# Mutating a minibinder against an Acetobacteraceae DUF4160 protein

The target was a DUF4160 domain-containing protein from Acetobacteraceae.

Target sequence: MPVVMRIAGCRVVIFTNDHRPPHVHIIGSDGQVVVSIEDDPRILRIEGFSDREALKLAKEVGANADTLLKEWEVIHGKK

Starting binder sequence: MREELREKIKGLILNLILFYQFNGEKGAEEFVEMIKSMSEEEKEVFKEVTEDSGLDDFVEEMFEAYKKKKKE

A model of the two together, with the target as the first chain:
Amino acid sequence: MPVVMRIAGCRVVIFTNDHRPPHVHIIGSDGQVVVSIEDDPRILRIEGFSDREALKLAKEVGANADTLLKEWEVIHGKK
Amino acid sequence: MREELREKIKGLILNLILFYQFNGEKGAEEFVEMIKSMSEEEKEVFKEVTEDSGLDDFVEEMFEAYKKKKKE
Repeated sequence: MPVVMRIAGCRVVIFTNDHRPPHVHIIGSDGQVVVSIEDDPRILRIEGFSDREALKLAKEVGANADTLLKEWEVIHGKK
Repeated sequence: MREELREKIKGLILNLILFYQFNGEKGAEEFVEMIKSMSEEEKEVFKEVTEDSGLDDFVEEMFEAYKKKKKE
């Protein structure tokens, strides 16, 4: 599972066999936040993070959405 | 039932905050339109979730941005 970037000490990961709208997993020691990135970013799931922490992480992922979407396409192919 | 509604409303609030952070005034308009469409029960849950999750500052910011847009 490729780690495509790191934010706030968490790993941002794109799973190779997860076929859904483009999304990333932000994985930390406390859990994960799942964020879709195709258009406007959306939080899909929060595990182990506070709501405010999840918002902060999702905002940073969204700020990098163009790069992350390109990496998603490398891994999964063009939609 | 009430728990499912709380989770639904929390998800809506979080994603509207995120939408606002990337879309500014357009996001504030979307937020206000969502509130206007809520039932009385949904509005009560919205207030509870906002307070419980500590999101009041974001909500106030979106309302303030909406009011500023309307002055123009």

All structures and binding effects here were inferred by computation, not observed in experiments.

## Helix 1 and the loop after it

Trial 1 changed the binder's N to Q at position 15, L to Y at position 18 and F to W at position 22. Next to the starting design, this variant was predicted to bind far worse. Q15 still lay against target R42 but lost the hydrogen bond that N15 had made to the backbone of target I43. The larger rings at 18 and 22 reached target V35 and I37, respectively, and both left target K59. The added bulk may have unsettled helix 1, and the starting design remained the current lead.

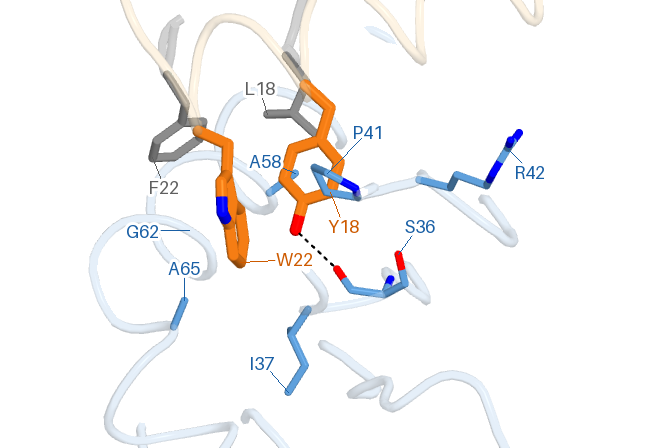
L to Y at position 18 and F to W at position 22, with old side chains in gray, new ones in orange and target residues, including I37, P41 and A58, in blue. Here and below, any dashes link polar atoms that lie close in one sampled model; a bond that most other predictions lack is treated as absent in the text.

Trial 2 combined L to W at position 18, Q to W at position 21 and N to H at position 23. Given these mutations, predicted binding dropped steeply. L18 had nestled among target P41, R42, A58 and K59, and N23 had hydrogen-bonded to target D40. The variant could not be placed reliably on the target, so crowding by the tryptophans was only a guess.

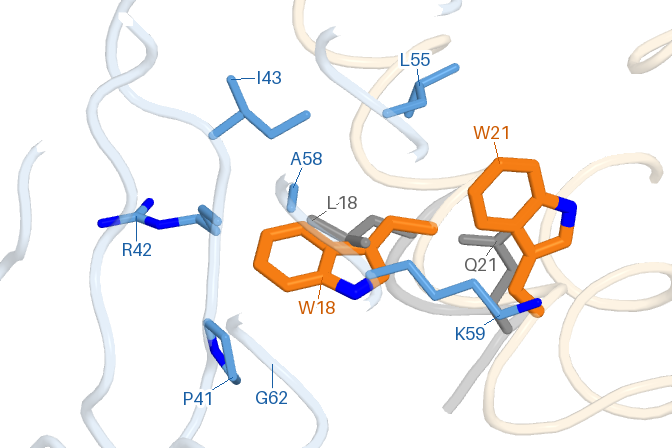
L to W at position 18 and Q to W at position 21, near target P41, R42, A58 and K59.

## Around target D51, R52 and L55

Trial 3 modeled F to Y at position 19, S to Q at position 53, L to Y at position 55 and D to Y at position 57, which appeared to impair binding severely. In binder helix 4, the neutral Y57 could not replace the salt bridge from D57 to target R52, and F58 came away from target R52 and L55. In helix 3, Q53 lost the serine's hydrogen bond to target D51, though it made a backbone hydrogen bond with target R52. Losing partners for these charged residues plausibly contributed.

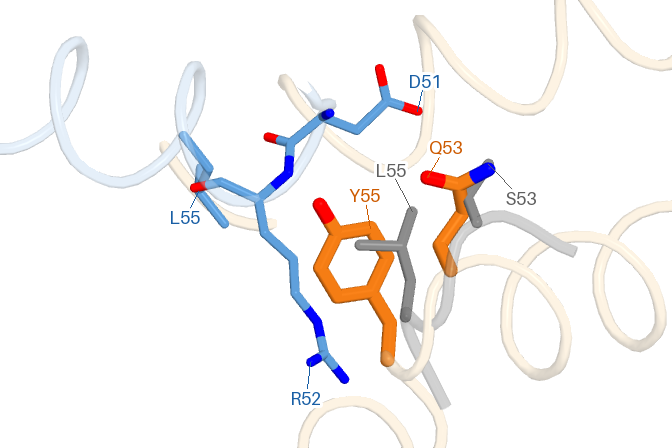
S to Q at position 53 and L to Y at position 55, beside target D51, R52 and L55.

Trial 4 introduced M to S at position 1, K to R at position 10 and Q to M at position 21. Relative to the current lead, these made a better predicted binder, and all three were carried forward. Position 1 had no lasting contact either way, and R10 kept the lysine's packing and salt bridge with target D51. Where Q21 had only grazed target K59, M21 settled against it, perhaps because methionine suits the hydrocarbon stretch of a lysine. No mutation was tested alone, so the credit stayed shared.

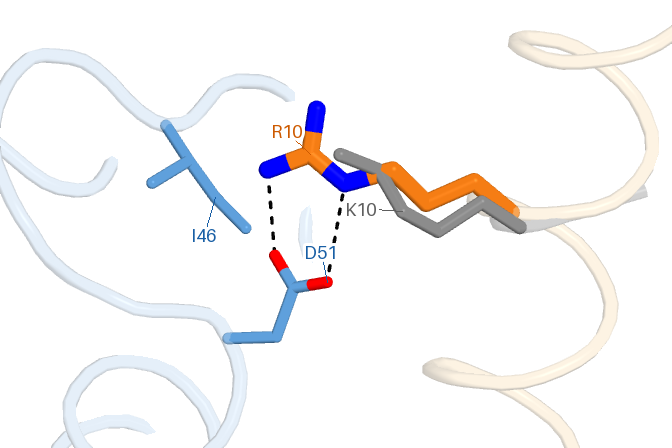
K to R at position 10, with target I46 and D51.

Trial 5 tried R to K at position 10, L to M at position 14, L to Y at position 18 and F to L at position 22. Next to the current lead, the variant was expected to bind worse. K10 kept the salt bridge to target D51 but no longer packed there, while M14 retained the leucine's partners. Y18 added hydrogen bonds to the backbone of target A58 and G62, and the smaller L22 lost target A63. The new hydrogen bonds evidently did not make up for the other changes.

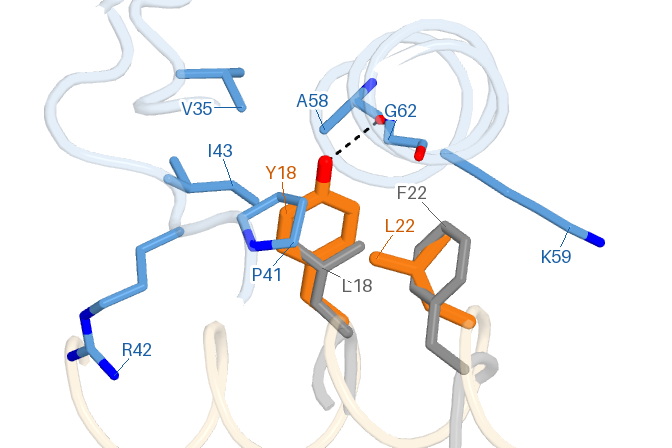
L to Y at position 18 and F to L at position 22, among target V35, P41, A58, K59 and G62.

Trial 6 changed L to E at position 14, F to L at position 19 and F to L at position 58. With these mutations, computed binding fell sharply. L14 had rested against target D51 and L55, whereas E14 put a negative charge close to that aspartate, making repulsion a likely factor. L19 still met target D40, but L58 only brushed target R52.

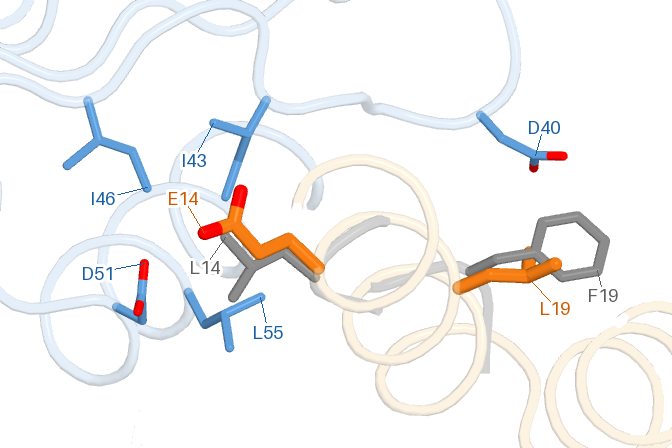
L to E at position 14 and F to L at position 19, with target D40, D51 and L55.

Trial 7 modeled L to K at position 14 alone, and it appeared to impair binding. K14 formed a salt bridge with target D51 and reached target I46, but gave up target L55. Binder N15 and S53 also lost packing. Even a complementary charge seemed a poor trade for the leucine's hydrophobic fit.

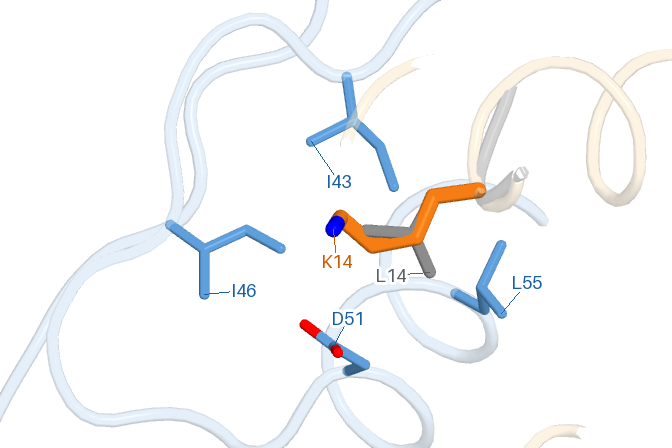
L to K at position 14, surrounded by target I43, I46, D51 and L55.

## Along the face from target D40 to K59

Trial 8 changed only F to Y at position 19. Relative to the current lead, this gave a roughly equivalent predicted binder and was not kept. Either ring leaned on target D40, and the added hydroxyl found no new partner.

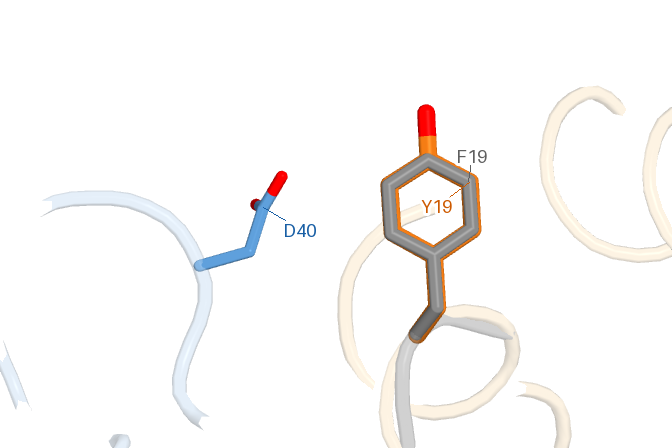
F to Y at position 19, next to target D40.

Trial 9 combined M to D at position 21, G to Y at position 54 and F to Y at position 58. Next to the current lead, this variant was predicted to bind about equally well, and the lead stayed unchanged. D21 added a salt bridge to target K59, Y54 preserved the loop's backbone hydrogen bond to target R52, and Y58 touched target L55 as well as R52. These extra contacts brought no clear gain, possibly because salt bridges must compete with water.

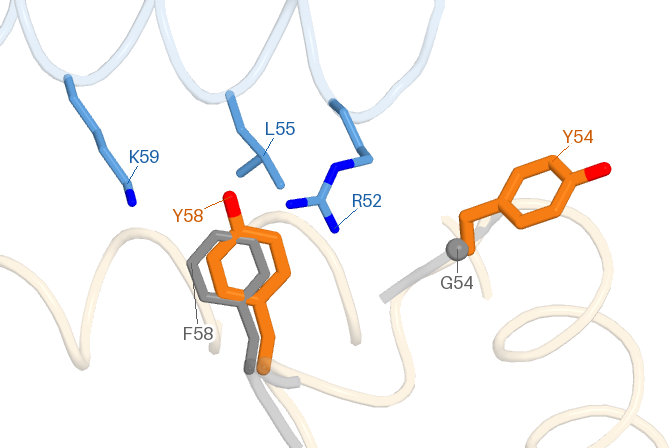
F to Y at position 58 and G to Y at position 54, with target R52, L55 and K59.

Trial 10 introduced L to R at position 14, L to V at position 18, M to H at position 21 and L to A at position 55. Given this set, predicted binding dropped. Like the earlier lysine, R14 paired with target D51 but left target L55. The shorter V18 no longer reached target A58 and K59, and binder N15 lost its hold on target I43. Contacts at 21 and 55 changed little, which cast suspicion on the loss of L14 and L18.

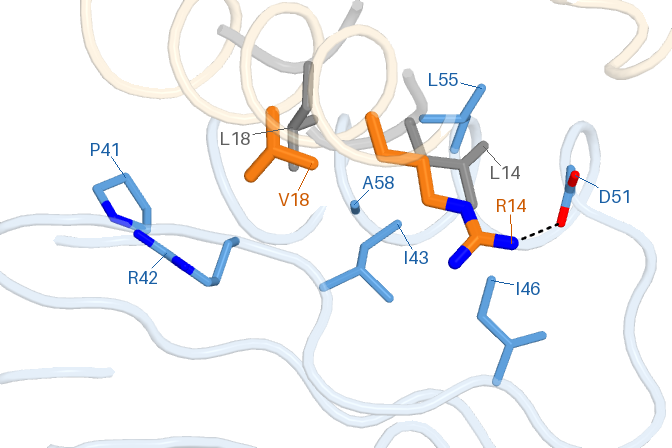
L to V at position 18 and L to R at position 14, with target P41, I43, I46, D51 and A58.

## Helix 1 and its junction with helix 2

Trial 11 modeled G to P at position 24, and it appeared to enhance binding, so this variant became the current lead. Neither residue made a lasting contact with the target, leaving the gain unexplained by contacts. Proline restricts the backbone far more than glycine, and it may have steadied the start of helix 2.

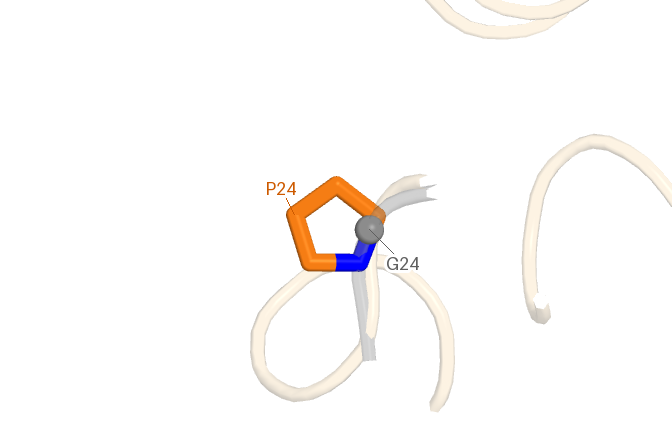
G to P at position 24, with no target residue near enough to draw.

Trial 12 tried R to D at position 10, L to Y at position 18, F to Y at position 22 and D to F at position 57. Relative to the current lead, these made a far poorer predicted binder. No dependable bound arrangement emerged, so the new contacts were unknown. The mutations removed the side chains that had formed salt bridges with target D51 and R52 and enlarged two well-packed ones, any of which could have hurt.

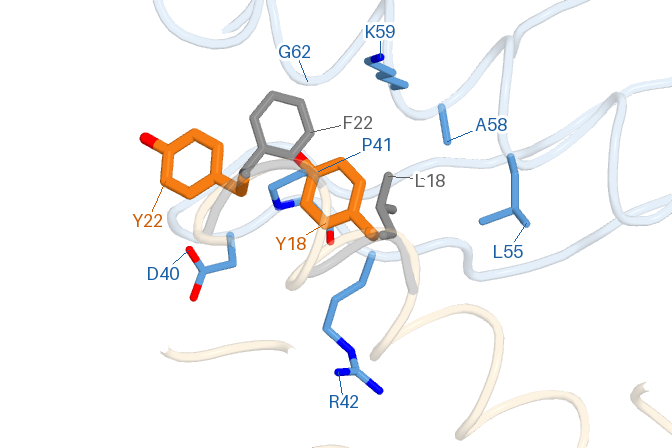
L to Y at position 18 and F to Y at position 22, overlaid on the earlier design's pose near target P41, R42, A58, K59 and G62.

Trial 13 changed N to K at position 23, D to E at position 56, K to R at position 68 and K to N at position 71. Next to the current lead, the variant was predicted to bind better, and all four mutations were carried forward. Loop residue N23 had by then only skimmed target D40, whereas K23 formed a salt bridge with it. The other three positions, in helix 4, had no lasting target contact before or after. The new charge pair was the likeliest explanation, though it was not isolated.

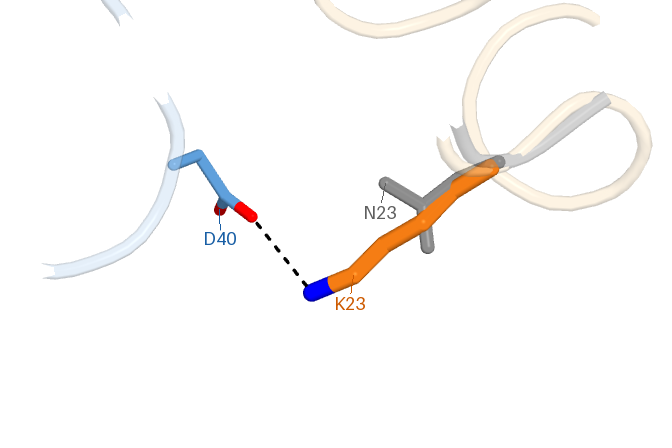
N to K at position 23, beside target D40.

Trial 14 changed F to I at position 22. With this mutation, computed binding declined. The phenylalanine ring had spanned target P41, K59, G62 and A63, while isoleucine held only P41. A short, branched side chain apparently could not bridge the target's loop and helix.

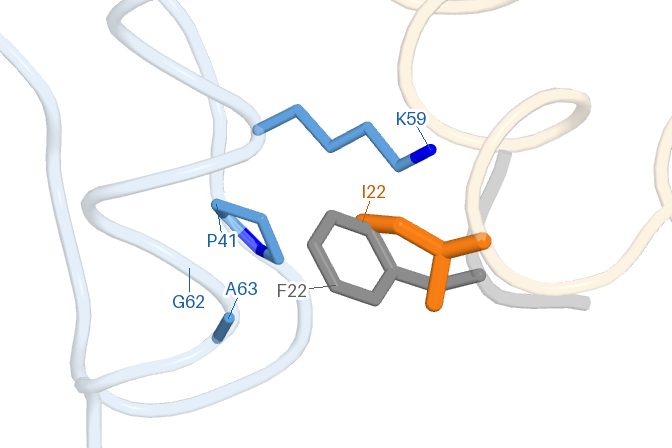
F to I at position 22, with target P41, K59, G62 and A63.

Trial 15 modeled I to L at position 17, and it appeared to weaken binding. Both isomers lay against target L55, but the neighboring contacts shifted. Binder L18, M21 and F58 gained contact with target L55 while L14 lost it, and L18 left target I43. Side-chain shape seemed to matter, although these mixed changes gave no clear cause.

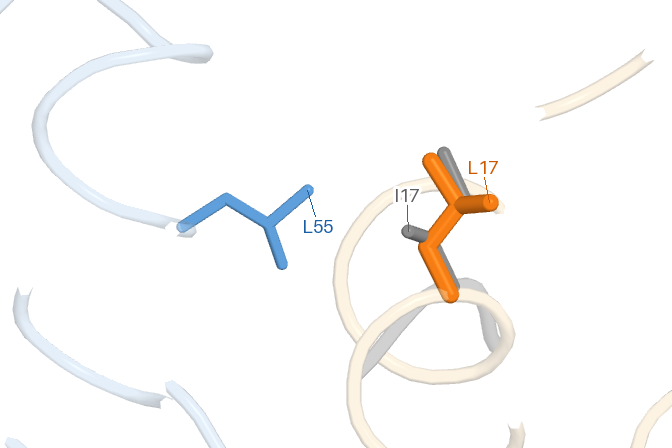
I to L at position 17, against target L55.

Trial 16 changed L to A at position 18. Relative to the current lead, this made a much poorer predicted binder. Leucine had fitted among target P41, R42, I43, A58 and K59, whereas alanine only grazed target P41 and L55. Binder R10 and N15 also lost some packing, suggesting that the gap loosened the helix beyond the mutated site.

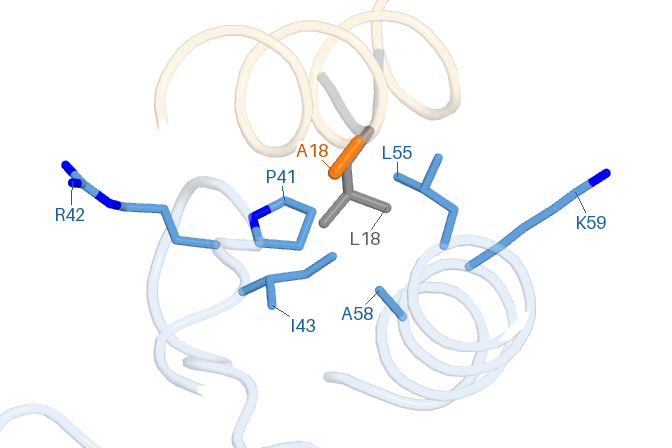
L to A at position 18, among target P41, R42, I43, L55, A58 and K59.

## The whole interface

The best design overall came from trial 13. It carried the mutations of trials 4, 11 and 13, had a confidently modeled interface, and was predicted to bind far better than the start.

Final binder sequence: SREELREKIRGLILNLILFYMFKPEKGAEEFVEMIKSMSEEEKEVFKEVTEDSGLEDFVEEMFEAYKRKKNE

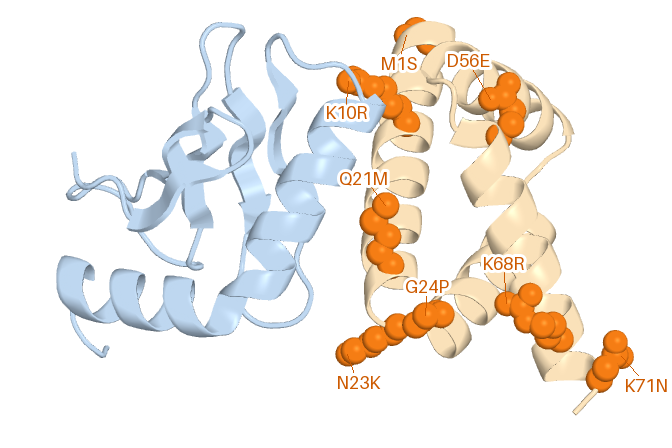
The final complex, with the target in pale blue, the binder in pale orange and side chains that differ from the start as orange spheres.

The predictions favored a closely fitted hydrophobic face on binder helix 1: L14 and I17 against target L55, a medium-sized L18 between target P41 and A58, and an aromatic F22 reaching target G62 and A63. Single mutations supported each of these choices. Binder N15 added a hydrogen bond to the backbone of target I43, M21 lay along target K59, and position 19 accepted F or Y.

Around that face, the favored design matched charges, pairing binder R10, K23 and D57 with target D51, D40 and R52, respectively. Binder S53, G54 and F58 added hydrogen bonds and packing at target D51 and R52, and proline was preferred to glycine at position 24. The predictions argued against charge at binder position 14 and against shrinking 18 or 22. Less directly, since these mutations came in groups, they also disfavored Y or W at 18 or 22 and removing the salt bridges at 10 and 57.